Q: The target is a YdeI/OmpD-associated family protein from Sphingomonadales, and the binder is a nanobody.

Target sequence: MTANAADPDFRHDTPDLFTAAFDGDPALKARWDALTDLSRNEYICWVTSANQQATVDKRFARLAEEVLEGKRRPCCWPGCPHRRETARNFIAP

Starting nanobody: EVQLVESGGGVVQPGGSLRLSCVASRIIFSLGIMAWYRQTPGNQRDWLATIFSNGRPFYADSVKGRFTVSRDNAKNTVYLQMNSLRPEDTALYYCRDLSRSYWGQGTLVTVSS

Backbone model:
Amino acid sequence: MTANAADPDFRHDTPDLFTAAFDGDPALKARWDALTDLSRNEYICWVTSANQQATVDKRFARLAEEVLEGKRRPCCWPGCPHRRETARNFIAP
Amino acid sequence: EVQLVESGGGVVQPGGSLRLSCVASRIIFSLGIMAWYRQTPGNQRDWLATIFSNGRPFYADSVKGRFTVSRDNAKNTVYLQMNSLRPEDTALYYCRDLSRSYWGQGTLVTVSS
């Protein structure tokens, strides 16, 4: 499988925004660190998939809320496309 | 280049209050996720508070209950309301845009009789 194709083992690097926010907030960091590597990747992919910084910021704020609530995946996110083919409405076969 | 400008520092007696402001130097540049830090000579900057784009605040234990962070997105400004100030709050106070990794130059707060 090439770097451009879906890779079940693909993981995003943790963005500086995440590191800075979590290093300053022990409760949020503890909940983030308790997630699995896969769960963290789903959140990173969701937040960083936005094209505009304002949307990145909104998603990160929602991430912080969800993680503190005990959630392990972004709500309504279909999954990291770098790891797997996302669900499609019936384009092929 | 965009710069953050802190203001509102000064000299205040113990028990007093100050309100710090942090504004982006270019009005068309929206503030992202914002944080306040402080630094005393010879030490690393200490995190104090973060305010997310939705207005949700988080605080370090050392200032919880005494400091309040808020934002006014229409004015592109973040505030730090500091109450019940103590001599150990004497420091250079910085704001930081975490979303874009920008720092301000700092505003000095001195708490003394």

What is the site like?

A: It is a mostly helical surface with a short stretch of loop, mixing hydrophobic and charged residues. All complexes here are modelled, so every binding outcome is a prediction, not a measurement. Numbering runs sequentially along each chain, without an antibody scheme. Each round mutates the best nanobody so far, called the reference.

Q: Round 1 makes F52→P and F58→M in CDR2. What do the phenylalanines touch, and what happens?

A: Their contacts are unknown, because the starting design has no reliable placement on the target. The predicted effect is negative. The variant cannot be placed either, so contacts offer no explanation.

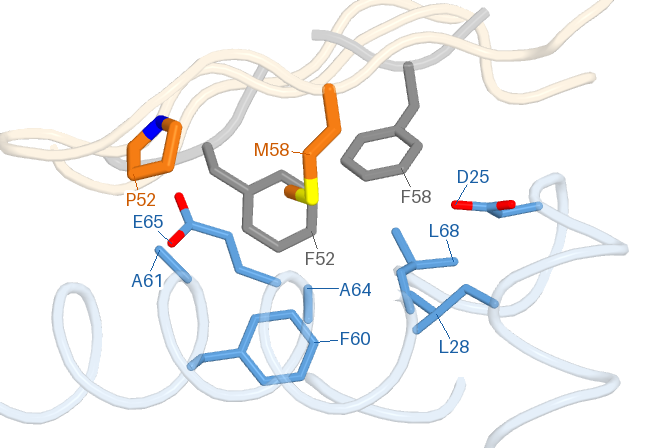
F52→P and F58→M near target D25, F60, A64 and L68, with old side chains gray, new ones orange and target residues blue. Only one of the repeated predictions is pictured each time, with dashes for its possible hydrogen bonds; only those that persist from model to model count as bonds in the text.

Q: What about G32→N in CDR1?

A: The glycine's contacts are likewise unknown. This too has a negative predicted effect, and the pose stays uncertain. The starting design remains the reference.

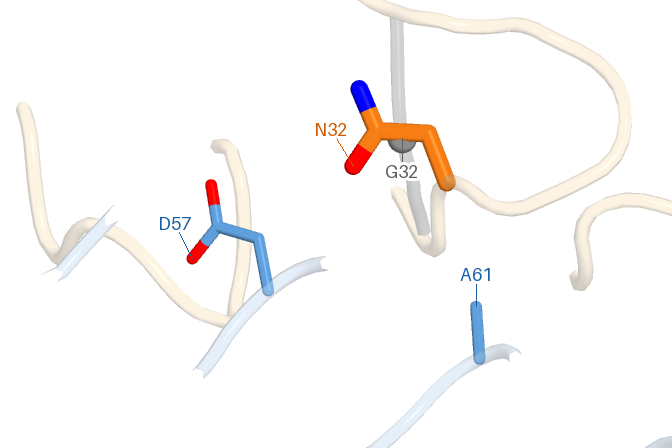
G32→N near target D57 and A61, with the old binder laid onto the new pose.

Q: Round 3 makes S53→V in CDR2. How does it fare?

A: The serine has no assignable partners. The predicted effect is positive, making this the new reference. A defined pose emerges, with V53 resting against target D57 and K58. Valine's methyl groups probably suit the hydrocarbon portions of those charged side chains better than a hydroxyl does.

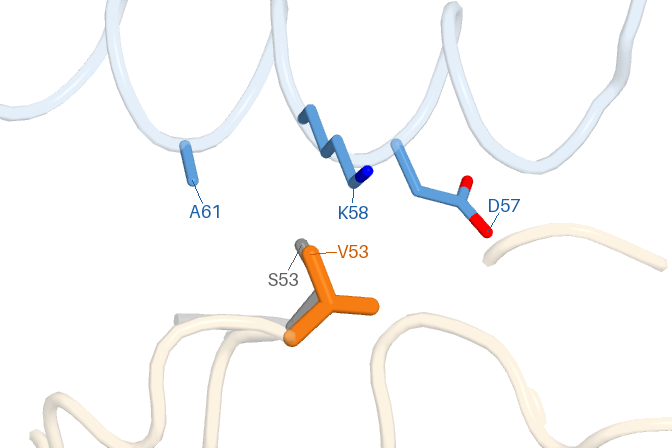
S53→V beside target D57, K58 and A61.

Q: And V53→I, at that same contact with target D57 and K58?

A: The predicted effect is strongly negative, so valine stays. The pose becomes uncertain again, which suggests that there is little room for an extra carbon.

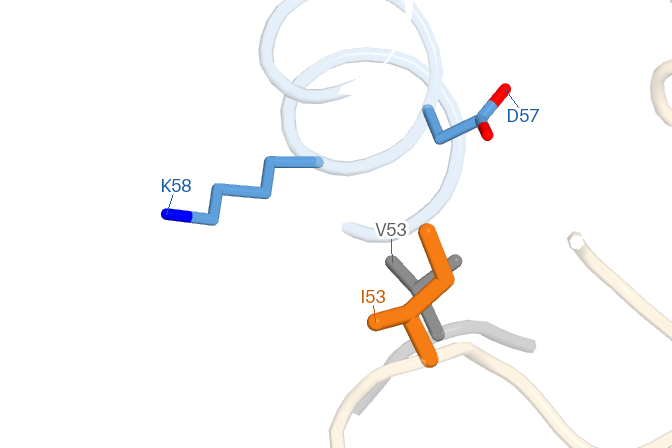
V53→I beside target D57 and K58.

Q: Round 5 pairs R96→L with R100→L in CDR3. What follows?

A: Binder R96 only grazes target A20, as R100 does target Q53. The pair has a large negative predicted effect and leaves no dependable pose. Such light contacts don't explain this, though the arginines may matter for loop shape or overall charge.

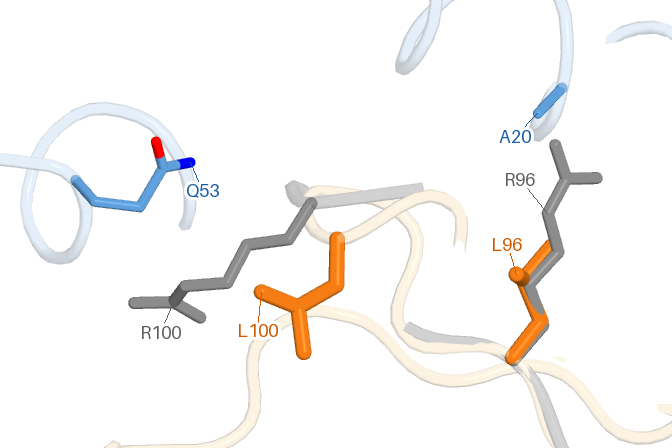
R96→L and R100→L near target A20 and Q53, with the variant laid onto the earlier design's pose.

Q: What do S99→K and R100→Q do in that loop?

A: Binder S99 hydrogen-bonds to target D57, while R100 brushes target Q53. The prediction is strongly negative, with no settled placement. Lysine could pair with aspartate in principle, but may be too long here. The arginine's loss could equally be responsible.

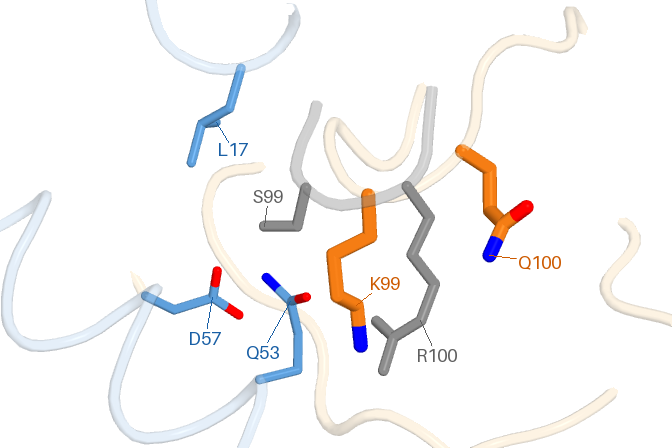
S99→K and R100→Q near target L17, Q53 and D57, with the variant laid onto the earlier design's pose.

Q: Round 7 is L98→I, also in CDR3. What happens?

A: The leucine lies against target A21. The predicted effect is negative, and the reference stands. No reliable pose remains, perhaps because isoleucine branches closer to the backbone and fits the surface or the loop less well.

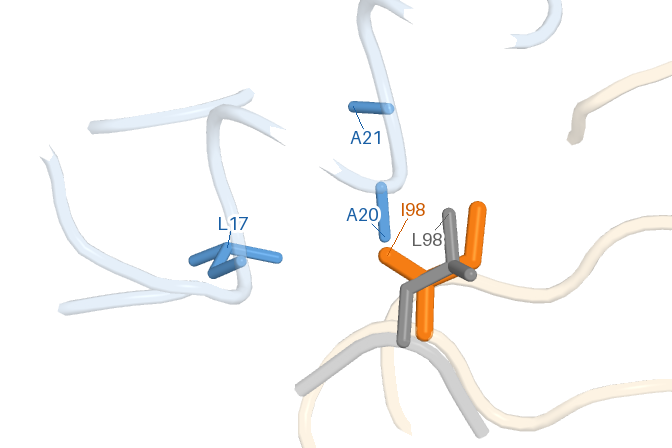
L98→I near target L17, A20 and A21.

Q: How about R56→N in CDR2 with S101→N in CDR3?

A: Binder R56 leans on target E65, and S101 just reaches target D16. Together the mutations have a positive predicted effect, and both enter the reference. N56 hydrogen-bonds to target E65, while N101 has no lasting target contact. A short amide may meet the glutamate more neatly than a flexible arginine, but neither mutation can be credited separately.

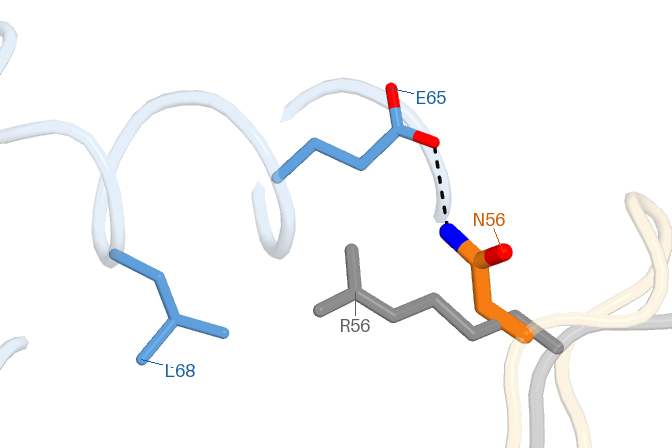
R56→N beside target E65 and L68.

Q: Round 9 combines N56→D and R96→I. What is the result?

A: These replace the amide bonded to target E65 and the arginine skimming target A20. The effect is predicted to be strongly negative, and the pose is no longer clear. Aspartate would plausibly repel the glutamate, although removing binder R96 may also contribute.

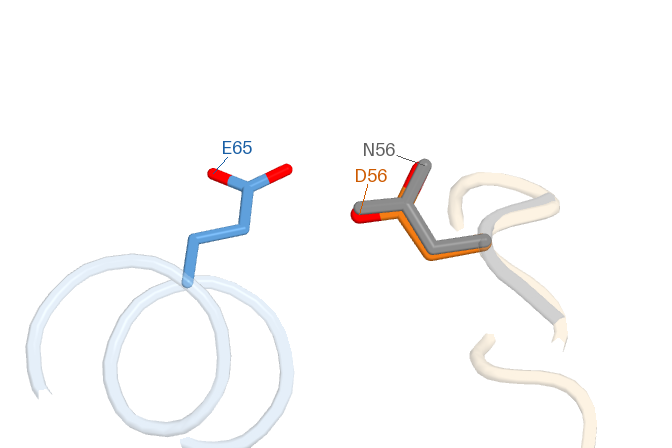
N56→D near target E65, with the variant laid onto the earlier design's pose.

Q: And F52→W with V53→T?

A: Binder F52 covers target F60, A61 and A64, and V53 meets target D57 and K58. A large negative effect is predicted, without a trustworthy pose. Tryptophan may overfill the hydrophobic patch, or threonine's hydroxyl may be a poor substitute for valine's methyl.

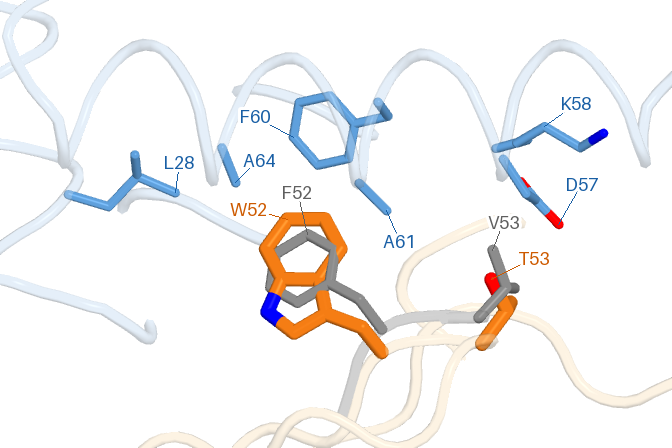
F52→W and V53→T near target D57, K58, F60, A61 and A64.

Q: Round 11 repeats G32→N on the current reference. How does it do here?

A: The glycine now sits in faint contact with target D57. The predicted effect is strongly negative, and the placement turns uncertain. With asparagine unfavorable in both backgrounds, the position may need glycine's small size or backbone freedom.

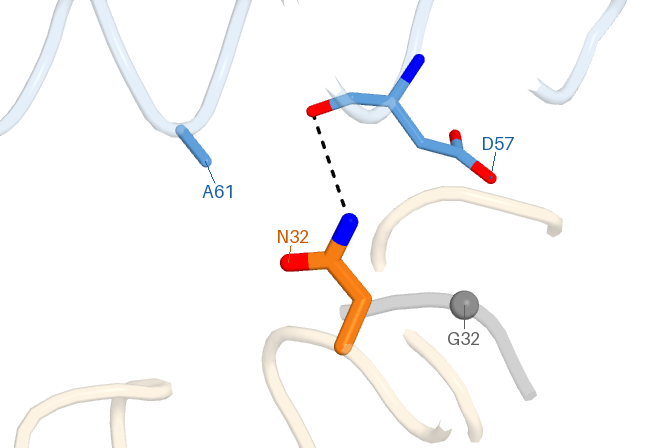
G32→N near target D57 and A61.

Q: What does F58→R do in CDR2?

A: The phenylalanine rests on target D25 and L68. The predicted effect is strongly positive, and this variant becomes the reference. Binder R58 keeps both contacts and adds a salt bridge to target D25. Arginine likely suits this mixed surface because its hydrocarbon stem can lie against leucine while its charged tip pairs with aspartate.

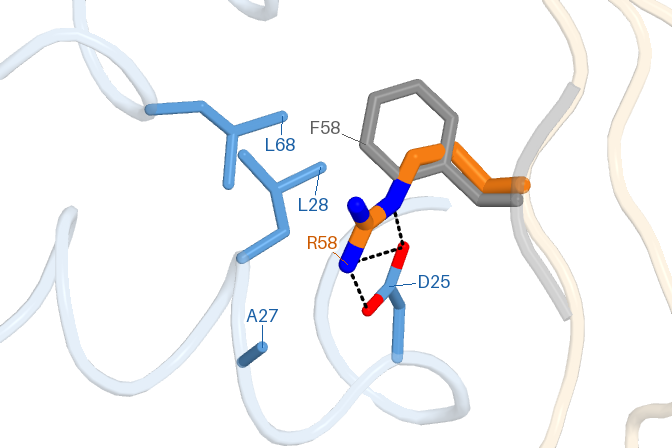
F58→R among target D25, A27, L28 and L68.

Q: Round 13 makes R96→V and R100→S. What comes of it?

A: The arginines still only brush target A20 and Q53. Replacing them gives a strongly negative prediction. The nanobody adopts a different pose, in which neither new residue holds a steady target contact. This fits an indirect role for one or both arginines in positioning the binder.

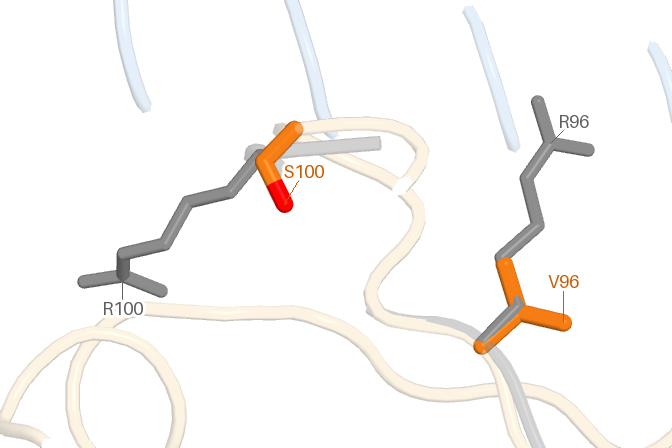
R96→V and R100→S, with the old binder laid onto the new pose and no target residue close enough to draw.

Q: What about N56→R together with R58→Y?

A: Binder N56 hydrogen-bonds to target E65, and R58 spans target D25 and L68. Here the predicted effect is large and negative. R56 lies against target E65 and forms a salt bridge with it, while Y58 keeps target L68 but loses D25. The new bridge apparently cannot make up for the lost bridge and hydrogen bond, though the two mutations' shares are unresolved.

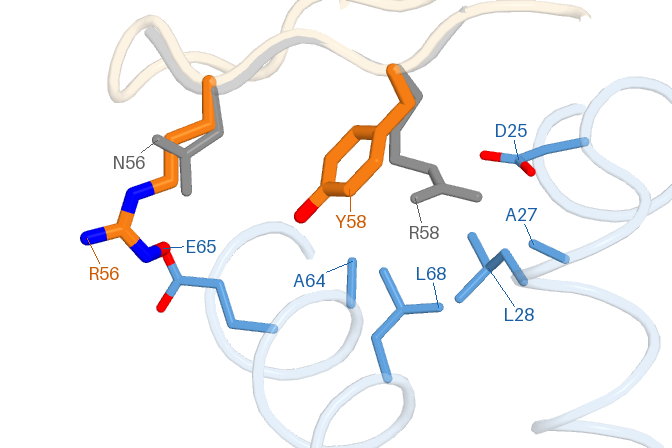
N56→R and R58→Y near target D25, E65 and L68.

Q: Round 15 is F52→N. How does that compare?

A: The ring sits over target F60, A61 and A64. The mutation's predicted effect is strongly negative. N52 retains only target A61, and binder N54 loses its hydrogen bond to target E65. The phenylalanine probably both buries the hydrophobic patch and holds CDR2 in place for neighboring bonds.

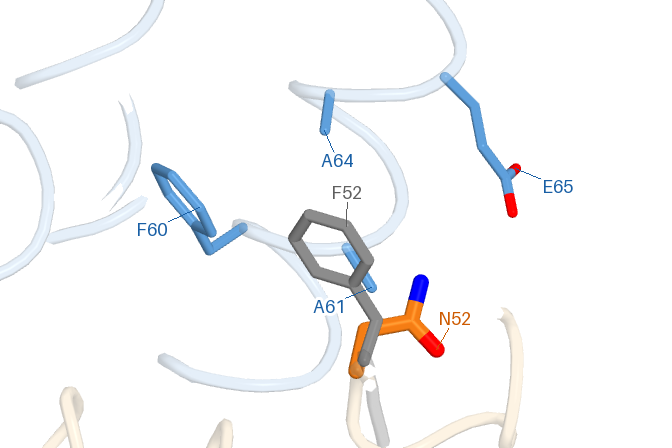
F52→N near target F60, A61, A64 and E65.

Q: And R96→L with S99→N?

A: Binder R96 has its marginal contact with target A20, and S99 its hydrogen bond to target D57. The prediction comes out strongly negative. N99 still bonds to that aspartate, while L96 has no persistent partner on the target, so the contacts explain little. Every variant lacking R96 fares much worse, but each also carries another mutation.

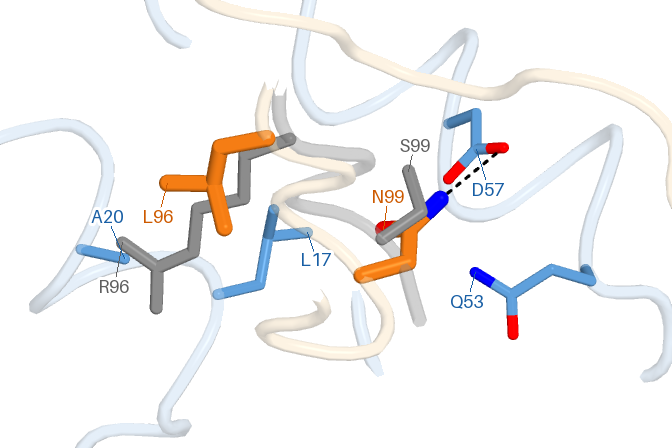
R96→L and S99→N near target L17, A20, Q53 and D57.

Q: Which design is best overall?

A: It is the reference from round 12, carrying S53→V, R56→N, F58→R and S101→N. Relative to the start, the predicted effect is strongly positive, and the interface is modelled with confidence.

Final nanobody: EVQLVESGGGVVQPGGSLRLSCVASRIIFSLGIMAWYRQTPGNQRDWLATIFVNGNPRYADSVKGRFTVSRDNAKNTVYLQMNSLRPEDTALYYCRDLSRNYWGQGTLVTVSS

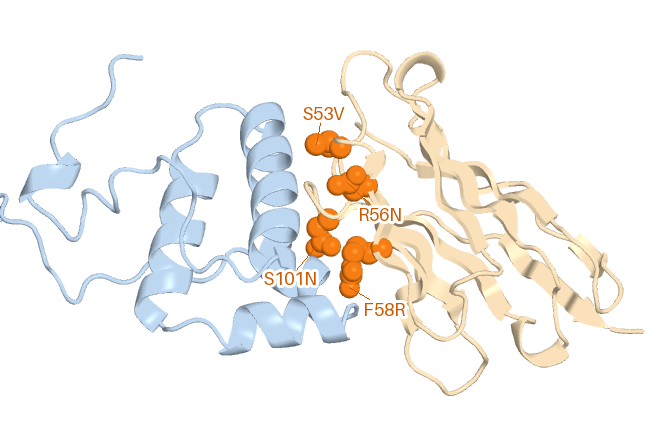
The whole final complex, with the target pale blue, the binder pale orange and side chains that differ from the start as orange spheres.

Q: So what does this target want from a binder?

A: The predictions favor an interface led by CDR2. That means phenylalanine at 52 over target F60, A61 and A64, compact valine at 53 against target D57 and K58, asparagines at 54 and 56 donating hydrogen bonds to target E65, and arginine at 58 pairing with target D25 while touching L68.

Around this core, binder I33 meets target L17, D57 and F60, and framework W47 rests on target G24 and D25. In CDR3, the predictions favor leucine at 98 against target A21 and serine at 99 bonded to target D57.

They disfavor asparagine at binder positions 32 and 52, and isoleucine at 53 and 98, however conservative those isoleucine swaps look. On the weaker evidence of paired mutations, they also argue against an acid at 56, tyrosine at 58, and removing R96 or R100, even though those arginines scarcely reach the target.